Target, an EthD domain-containing protein from Streptomycetaceae: MTPDVPRGQKCGDAVSWEDLVARYARADADELDAYTFSVIAGKTENEVIRAFGGDPEASRLMTFAEASDEQAAHIYKDYELLRVLTVDRRVITMECGYHGSIPEIARRTSADGGEFFSVYRSVNARYQVMHAVDGHVDGMFDPFELEDAAWMEPEPEVPSWAEGVAFHMETLCAESFALMERTMGVTIDPGWMDTALRTVLLASPSELFGQSEAAWLP

Starting design, a 66-residue minibinder: PSKERKAAPELIENAGDLDKKEEIMKKLSRIQLYAVIRILERNADYLGPDVQQVVDDIRDYIAEYF

This is the structural model for those sequences.
């Protein structure tokens, strides 16, 4: 079975892996050291906002830097912002926090035949790639672990949508974004970081899930 | 090889020389220093007994300058 042949037949296959990775070089920038980006298919923008714990009727316009600065000013409070837009019937979310790294959010946003993909980076060099289809997380891994595992035999098993992807220390996040584009069929425009986009305040994970341990498990 | 992968063995090589370690560390960002800690801890059996001292020095450096 060659997973690239059935998936790779569209016009998007003209872009090399190296060109995809280069597009996302900003994802590894030192000044952009904490984020979660997600792509959702099969839900409206308002449905995604609600699933993340936001109120679609209570929004304002902010750039990524503005949202990051406001969150930093409230660092000891439950204050998480979600920036959102819709492109080509995909909902794109951007946050300085980690709501999109939570398996229960991936399940809720991919429910009923939908699809979810997220890329997460923390200030402590923790990373995550997560994918969910039809309410089920089918892969969640830390690309740092896969980069290091190339020194080990045998090679670790990865989901089919991640086969053939090599992760490198200096480009872990760019490679994660390239994988997200290859999987979801949508380009993330780095210019959206500097665009004032619809932004909503999110309910905390405690408000959304209570004491559920299952919410944090794939 | 990445800056982090180069730095990890250099820091071990200079485990007894704090000035040299700081010279190496100042070339790295905060997130890169955390990645070096991850590399050191995962390869401790390889890198030998100085790993914990070097990890502690990196954490002290982060606390002082970030």

The site combined an acidic stretch of the target, including D142, E145 and E147, with nonpolar surface from V123, A125, F144, W151 and M169. The binder met it mainly with helix 3. There, I31 lay against target R121, V123 and A125, Y34 against N124, and I39 against F144 and M169. Binder R38 formed salt bridges with D142 and E145, and R42 also paired with E145. Near the binder's N-terminus, S2 and E4 rested on target M169, while R5 reached E147 and W151.

Structures and outcomes alike were computed, not measured, with each effect drawn from comparing how a model rated the predicted interfaces. Every mutant was made from the incumbent, the best design up to that point, and judged against it. All swaps were in the binder. Residues numbered above 100 belong to the target, and lower numbers belong to the binder unless marked otherwise.

The first mutant combined R5→K in helix 1 with A35→Q in helix 3, and was predicted to impair binding. R5 had formed a salt bridge with E147 and leaned on W151, while A35 had only grazed A125, F144 and M169. Lysine kept the charge but lacked the flat guanidinium group that suits a tryptophan face, and glutamine added bulk. The model could not place this mutant reliably, so there were no new contacts to show which swap mattered. The starting design remained the incumbent.

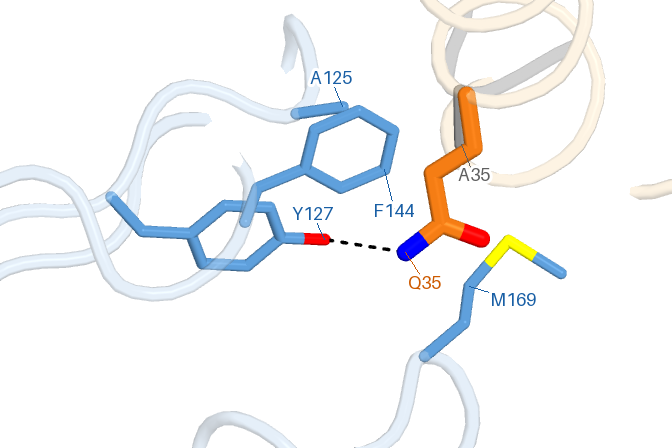
A35→Q beside target A125, Y127, F144 and M169, with the old side chain in gray, the new one in orange and target residues in blue. Each close-up shows one of several predicted models, with close polar atoms joined by dashes; the discussion ignores those that don't recur across predictions.

R38→F with R42→L, both in helix 3, was expected to hurt badly. R38 had paired with D142 and E145, hydrogen-bonded to the A125 backbone and lain along R126 and F144, despite sharing a charge with R126. R42 had also paired with E145. No trustworthy complex emerged for the mutant. Nonpolar side chains probably left these target carboxylates without partners, although the cost could not be divided between the swaps.

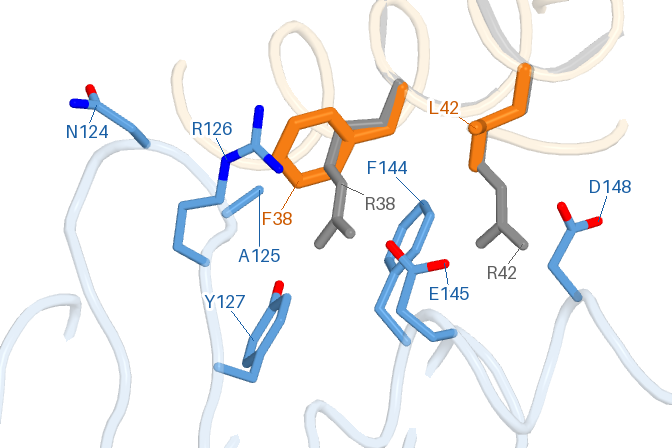
R38→F and R42→L, overlaid on the earlier design's pose, near target A125, R126, F144 and E145.

A mutant carrying A35→I and R38→K was less likely to bind, by the model. Its placement was uncertain, leaving only the old contacts to reason from. Lysine preserved the positive charge, but may have been unable to span D142, E145 and the A125 backbone as arginine had. A branched isoleucine might also have fitted poorly where alanine had sat beside F144 and M169. Neither swap was kept.

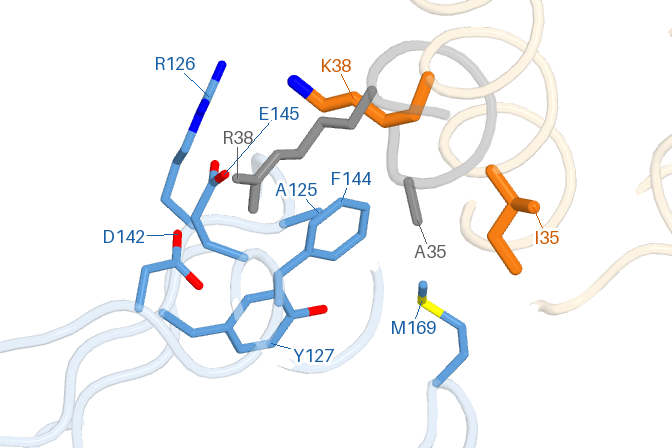
A35→I and R38→K, superposed on the earlier design's pose, with target A125, D142, F144, E145 and M169.

Next came R5→Q and R30→L, which together were predicted to impair binding severely. Neutral glutamine could not reproduce the salt bridge from R5 to E147. Binder R30, early in helix 3, had only brushed V123 and N124, so its contacts suggested little to lose. The mutant had no dependable bound arrangement. Removing positive charge from a binder facing an acidic surface was one plausible cause.

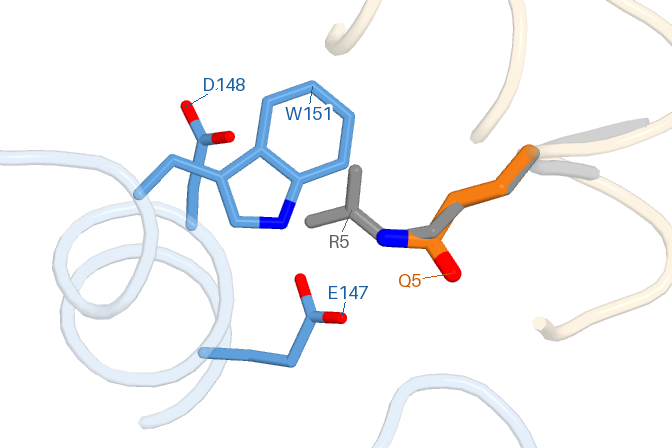
R5→Q, laid over the earlier design's pose, near target E147, D148 and W151.

With R5→H and N43→H, the design was far more likely to bind, by the model. H5 traded the arginine's salt bridge for a hydrogen bond to E147, and sat against E147 and M169 instead of W151. In helix 3, N43 had scarcely reached D148 and W151, whereas H43 hydrogen-bonded to D148. Histidine offers a hydrogen-bond donor on a compact ring, which may have suited these carboxylates and their nonpolar neighbours. Neither swap was tested alone, and both were carried forward in the new incumbent.

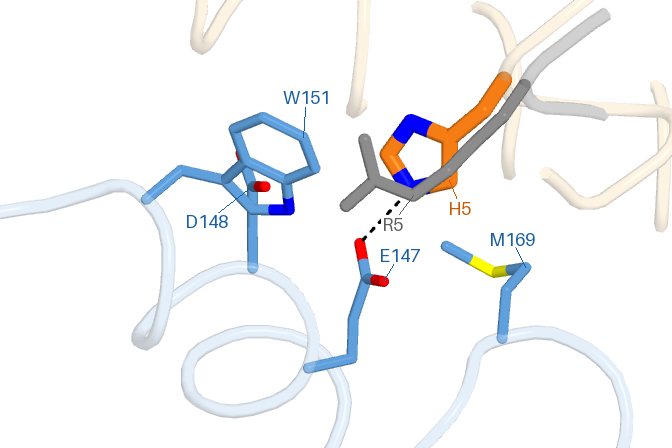
R5→H with target E147, D148, W151 and M169.

The single swap I39→V left predicted binding essentially unchanged. In the incumbent, I39 in helix 3 had rested on M169, and the shorter valine made only glancing contact with F144 and M169. That bit of nonpolar packing apparently contributed little. The incumbent kept its isoleucine.

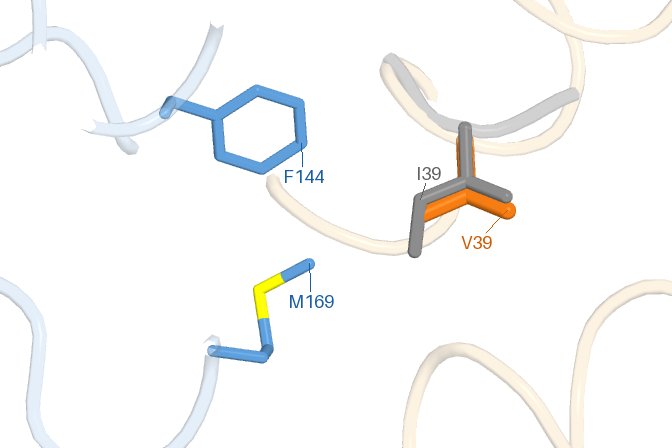
I39→V beside target F144 and M169.

Pairing Y34→Q with R42→F was expected to hurt a great deal. Y34 had covered N124. R42, in this incumbent, had formed salt bridges with E147 and D148, lain against F144 and hydrogen-bonded to its backbone. The model found no convincing way to seat the mutant. Phenylalanine could supply none of those polar interactions, which seemed a likely cause, though losing the tyrosine ring may have contributed.

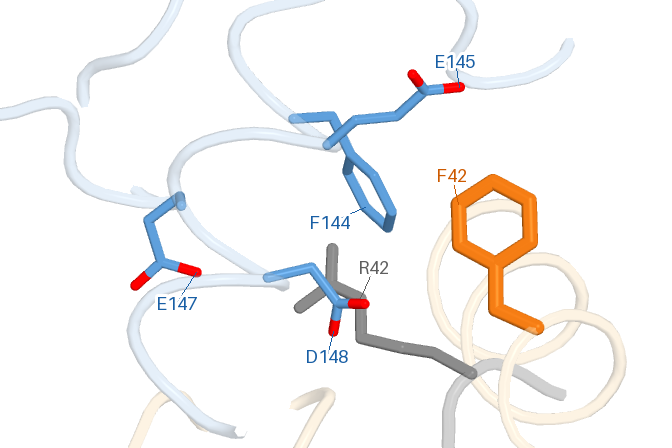
R42→F among target F144, E145, E147 and D148.

R42→N and H43→D, adjacent in helix 3, were predicted to impair binding sharply. Both original residues had engaged D148, R42 through a salt bridge and H43 through a hydrogen bond. Asparagine was shorter and uncharged, and aspartate would have brought a negative charge toward the acidic patch. Lost attraction and added repulsion were a reasonable reading, but the mutant's position was too uncertain to confirm it.

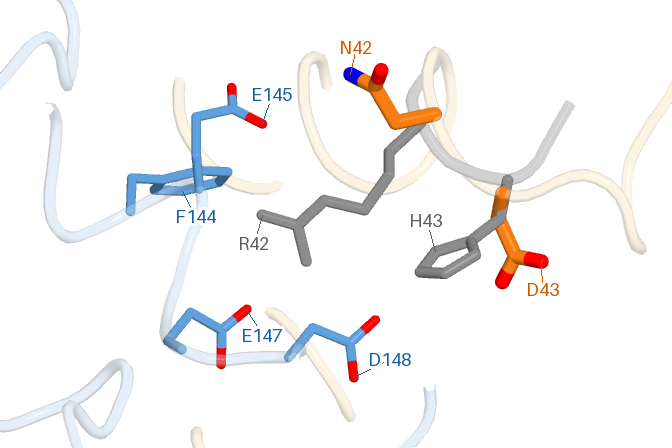
R42→N and H43→D, overlaid on the earlier design's pose, with target F144, E145, E147 and D148.

The mutant with P9→I and A35→Q was predicted to improve binding. P9 in helix 1 had made no lasting contact, while I9 reached W151. Where alanine had hardly met the target, Q35 lay against F144 and M169 and hydrogen-bonded to Y127 and the M169 backbone. Glutamine seemed long enough to fill this space and satisfy the polar groups around it. Binder I31 also shifted from R121 and A125 toward target D30, gaining a hydrogen bond through its own backbone.

Both swaps entered the incumbent, with the credit unresolved. A35→Q had also been part of the unfavorable first mutant, so its partner swap or the surrounding sequence presumably mattered.

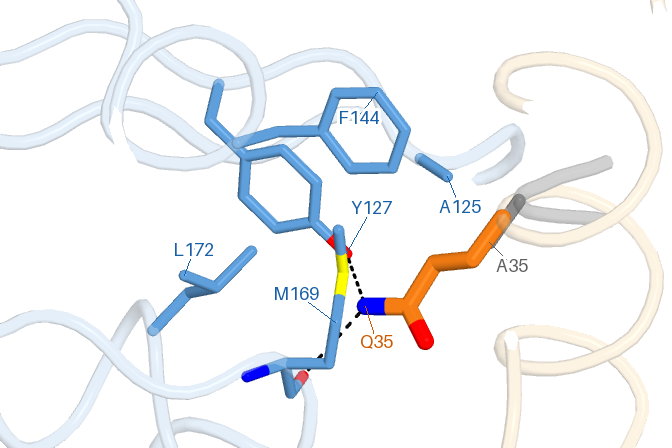
A35→Q with target A125, Y127, F144, M169 and L172.

H5→R together with Y34→H made binding much less likely, by the model. H5 had by now been hydrogen-bonding to D148 and resting on W151. The restored arginine kept W151 and formed salt bridges with E147 and D148, while H34 touched N124 as tyrosine had. Elsewhere, I9 lost W151, and I31 moved off target D30 onto A125. These contacts did not readily explain so large a drop, and new salt bridges were evidently no guarantee of a better prediction.

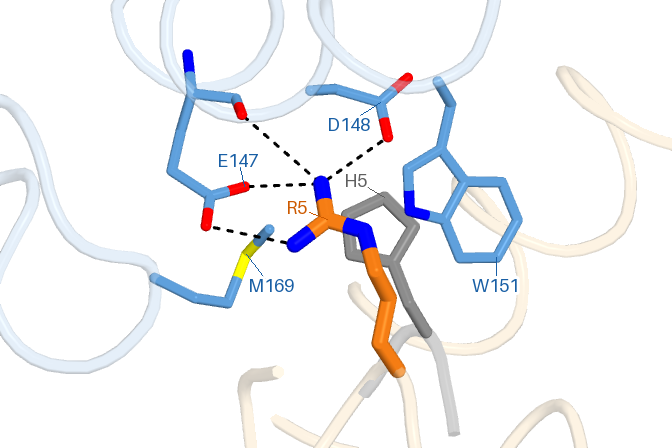
H5→R near target E147, D148, W151 and M169.

On its own, R30→W was expected to hurt severely. In this incumbent, binder R30 had hydrogen-bonded to the backbones of target D30 and V123 and lain against V123, despite the nearby positive charge of R121. Tryptophan merely skimmed target D30 and V123, and neighbouring I31 lost its hold on target D30 too. A flexible hydrogen-bond donor appeared to suit these target loops much better than a bulky, rigid ring.

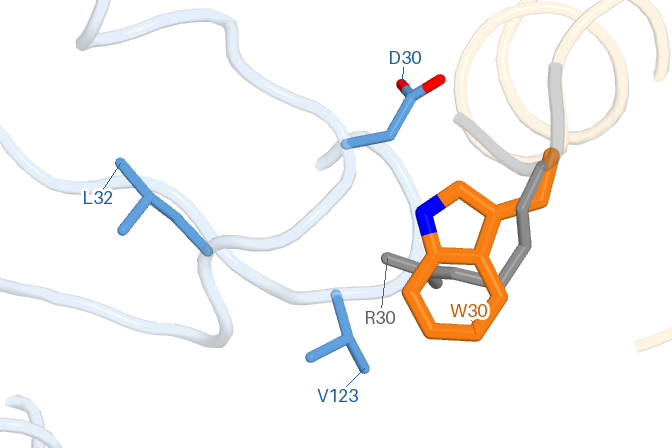
Binder R30→W beside target D30, L32 and V123.

For I31→E, the prediction was greatly impaired binding. I31 had sat against target D30 and V123, with its backbone hydrogen-bonded to that aspartate. The model gave no reliable picture of the mutant complex. Glutamate probably both removed useful nonpolar contact and brought one carboxylate close to another.

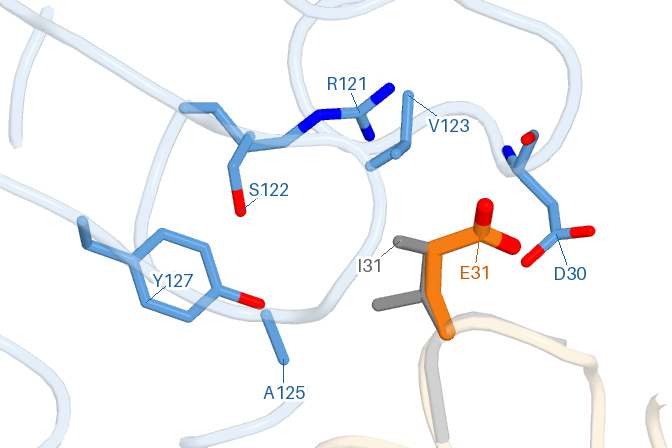
I31→E, superposed on the earlier design's pose, near target D30, R121, V123 and A125.

The swap I39→R was expected to help. Isoleucine had been touching F144, whereas arginine formed salt bridges with E147 and D148. Around it, the K3 backbone gained a hydrogen bond to E170, E4 no longer sat close to that like charge, I31 regained A125 and R42 settled against F144. The H5 hydrogen bond to D148 and the I9 contact with W151 were lost. Taken with the neutral valine result, this suggested that position 39 had more to gain from the nearby acids than from nonpolar packing. R39 joined the incumbent.

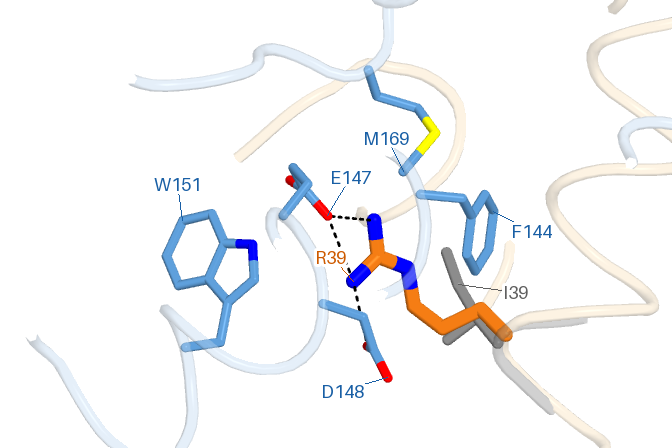
I39→R with target F144, E147, D148, W151 and M169.

Combining I31→H with R39→G left the design far less likely to bind, by the model. I31 had contacted target D30 and A125, while H31 lay against R121, A125 and Y127 and hydrogen-bonded to Y127. Glycine gave up the salt bridges to E147 and D148, leaving only faint contact, and binder E4 was again close to E170. Losing R39, along with glycine's tendency to loosen helices, could have outweighed any benefit from histidine, whose own effect was unknown.

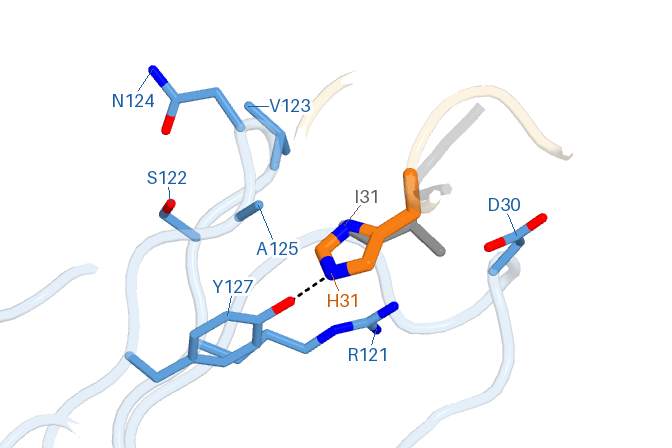
I31→H among target D30, R121, A125 and Y127.

Q35→S was predicted to impair binding heavily. Serine lost the hydrogen bonds to Y127 and the M169 backbone and, like the original alanine, only grazed A125, F144 and M169. Binder E4 also drew near E170. This single swap isolated the value of glutamine in the incumbent. Polarity alone was apparently insufficient without the length to reach those partners.

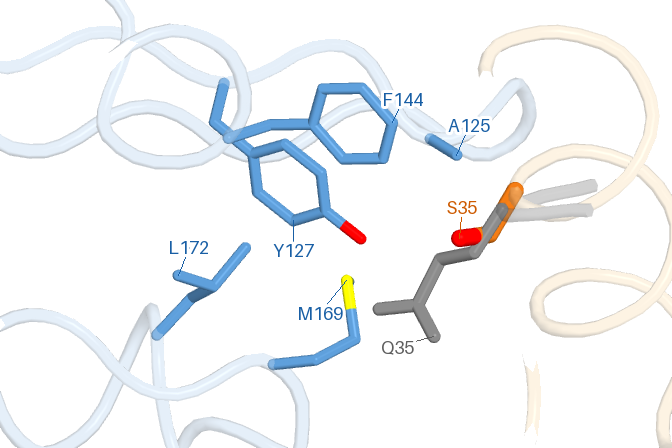
Q35→S beside target A125, Y127, F144, M169 and L172.

S2→F with R30→V was expected to hurt greatly. S2, in the binder's N-terminal loop, had rested on M169, and R30 had hydrogen-bonded to the backbones of target D30 and V123. Neither replacement held a consistent contact. P1 also left W151, the K3 backbone lost E170, and E4 came close to that acid. Both the N-terminus and the start of helix 3 seemed to have loosened, so either swap could have been responsible. The incumbent stood.

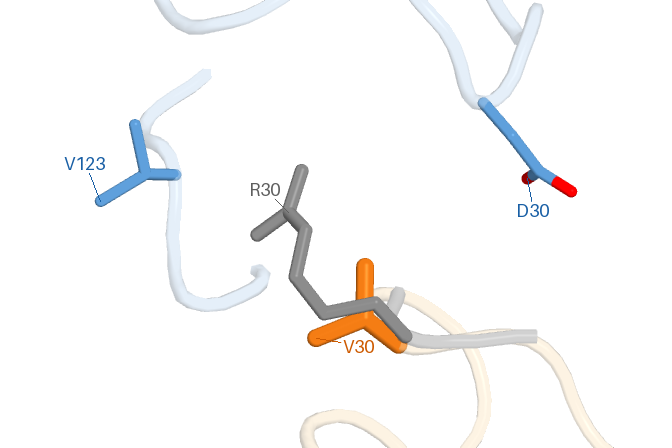
Binder R30→V near target D30 and V123.

The best design overall was the incumbent established by I39→R: PSKEHKAAIELIENAGDLDKKEEIMKKLSRIQLYQVIRRLERHADYLGPDVQQVVDDIRDYIAEYF

It carried R5→H, P9→I, A35→Q, I39→R and N43→H. Its interface was modelled with confidence, and it was predicted to bind far better than the starting design.

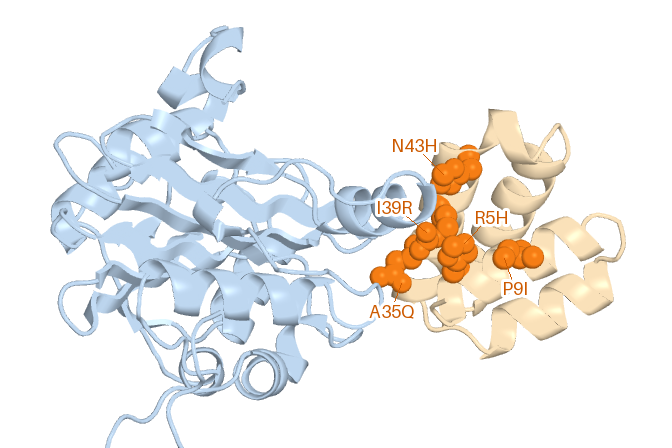
The whole final complex, with the target in pale blue, the binder in pale orange and side chains that differ from the start as orange spheres.

Overall, the predictions favored a helix 3 that presented arginines at 38, 39 and 42 to the target's D142, E145, E147 and D148, with histidine at 43 hydrogen-bonding to D148 and touching M152. They favored glutamine at 35, long enough to reach Y127 and the M169 backbone while lying against F144. Earlier in the helix, they preferred arginine at 30 for hydrogen bonds to the target backbone and nonpolar isoleucine at 31, with tyrosine retained at 34 against N124. The binder's N-terminal residues, including S2 and H5, covered M169 and W151. Support for positions 2, 5, 9, 34, 38, 42 and 43 came only from paired swaps, and I9 had no steady contact in the final complex.

The changes to avoid, by the model, were replacing the helix 3 arginines with nonpolar or short side chains, shortening Q35, and placing acidic residues beside target D30 or D148. Extra positive charge was not favored everywhere, since the mutant that restored R5 alongside H34 fared much worse despite its salt bridges.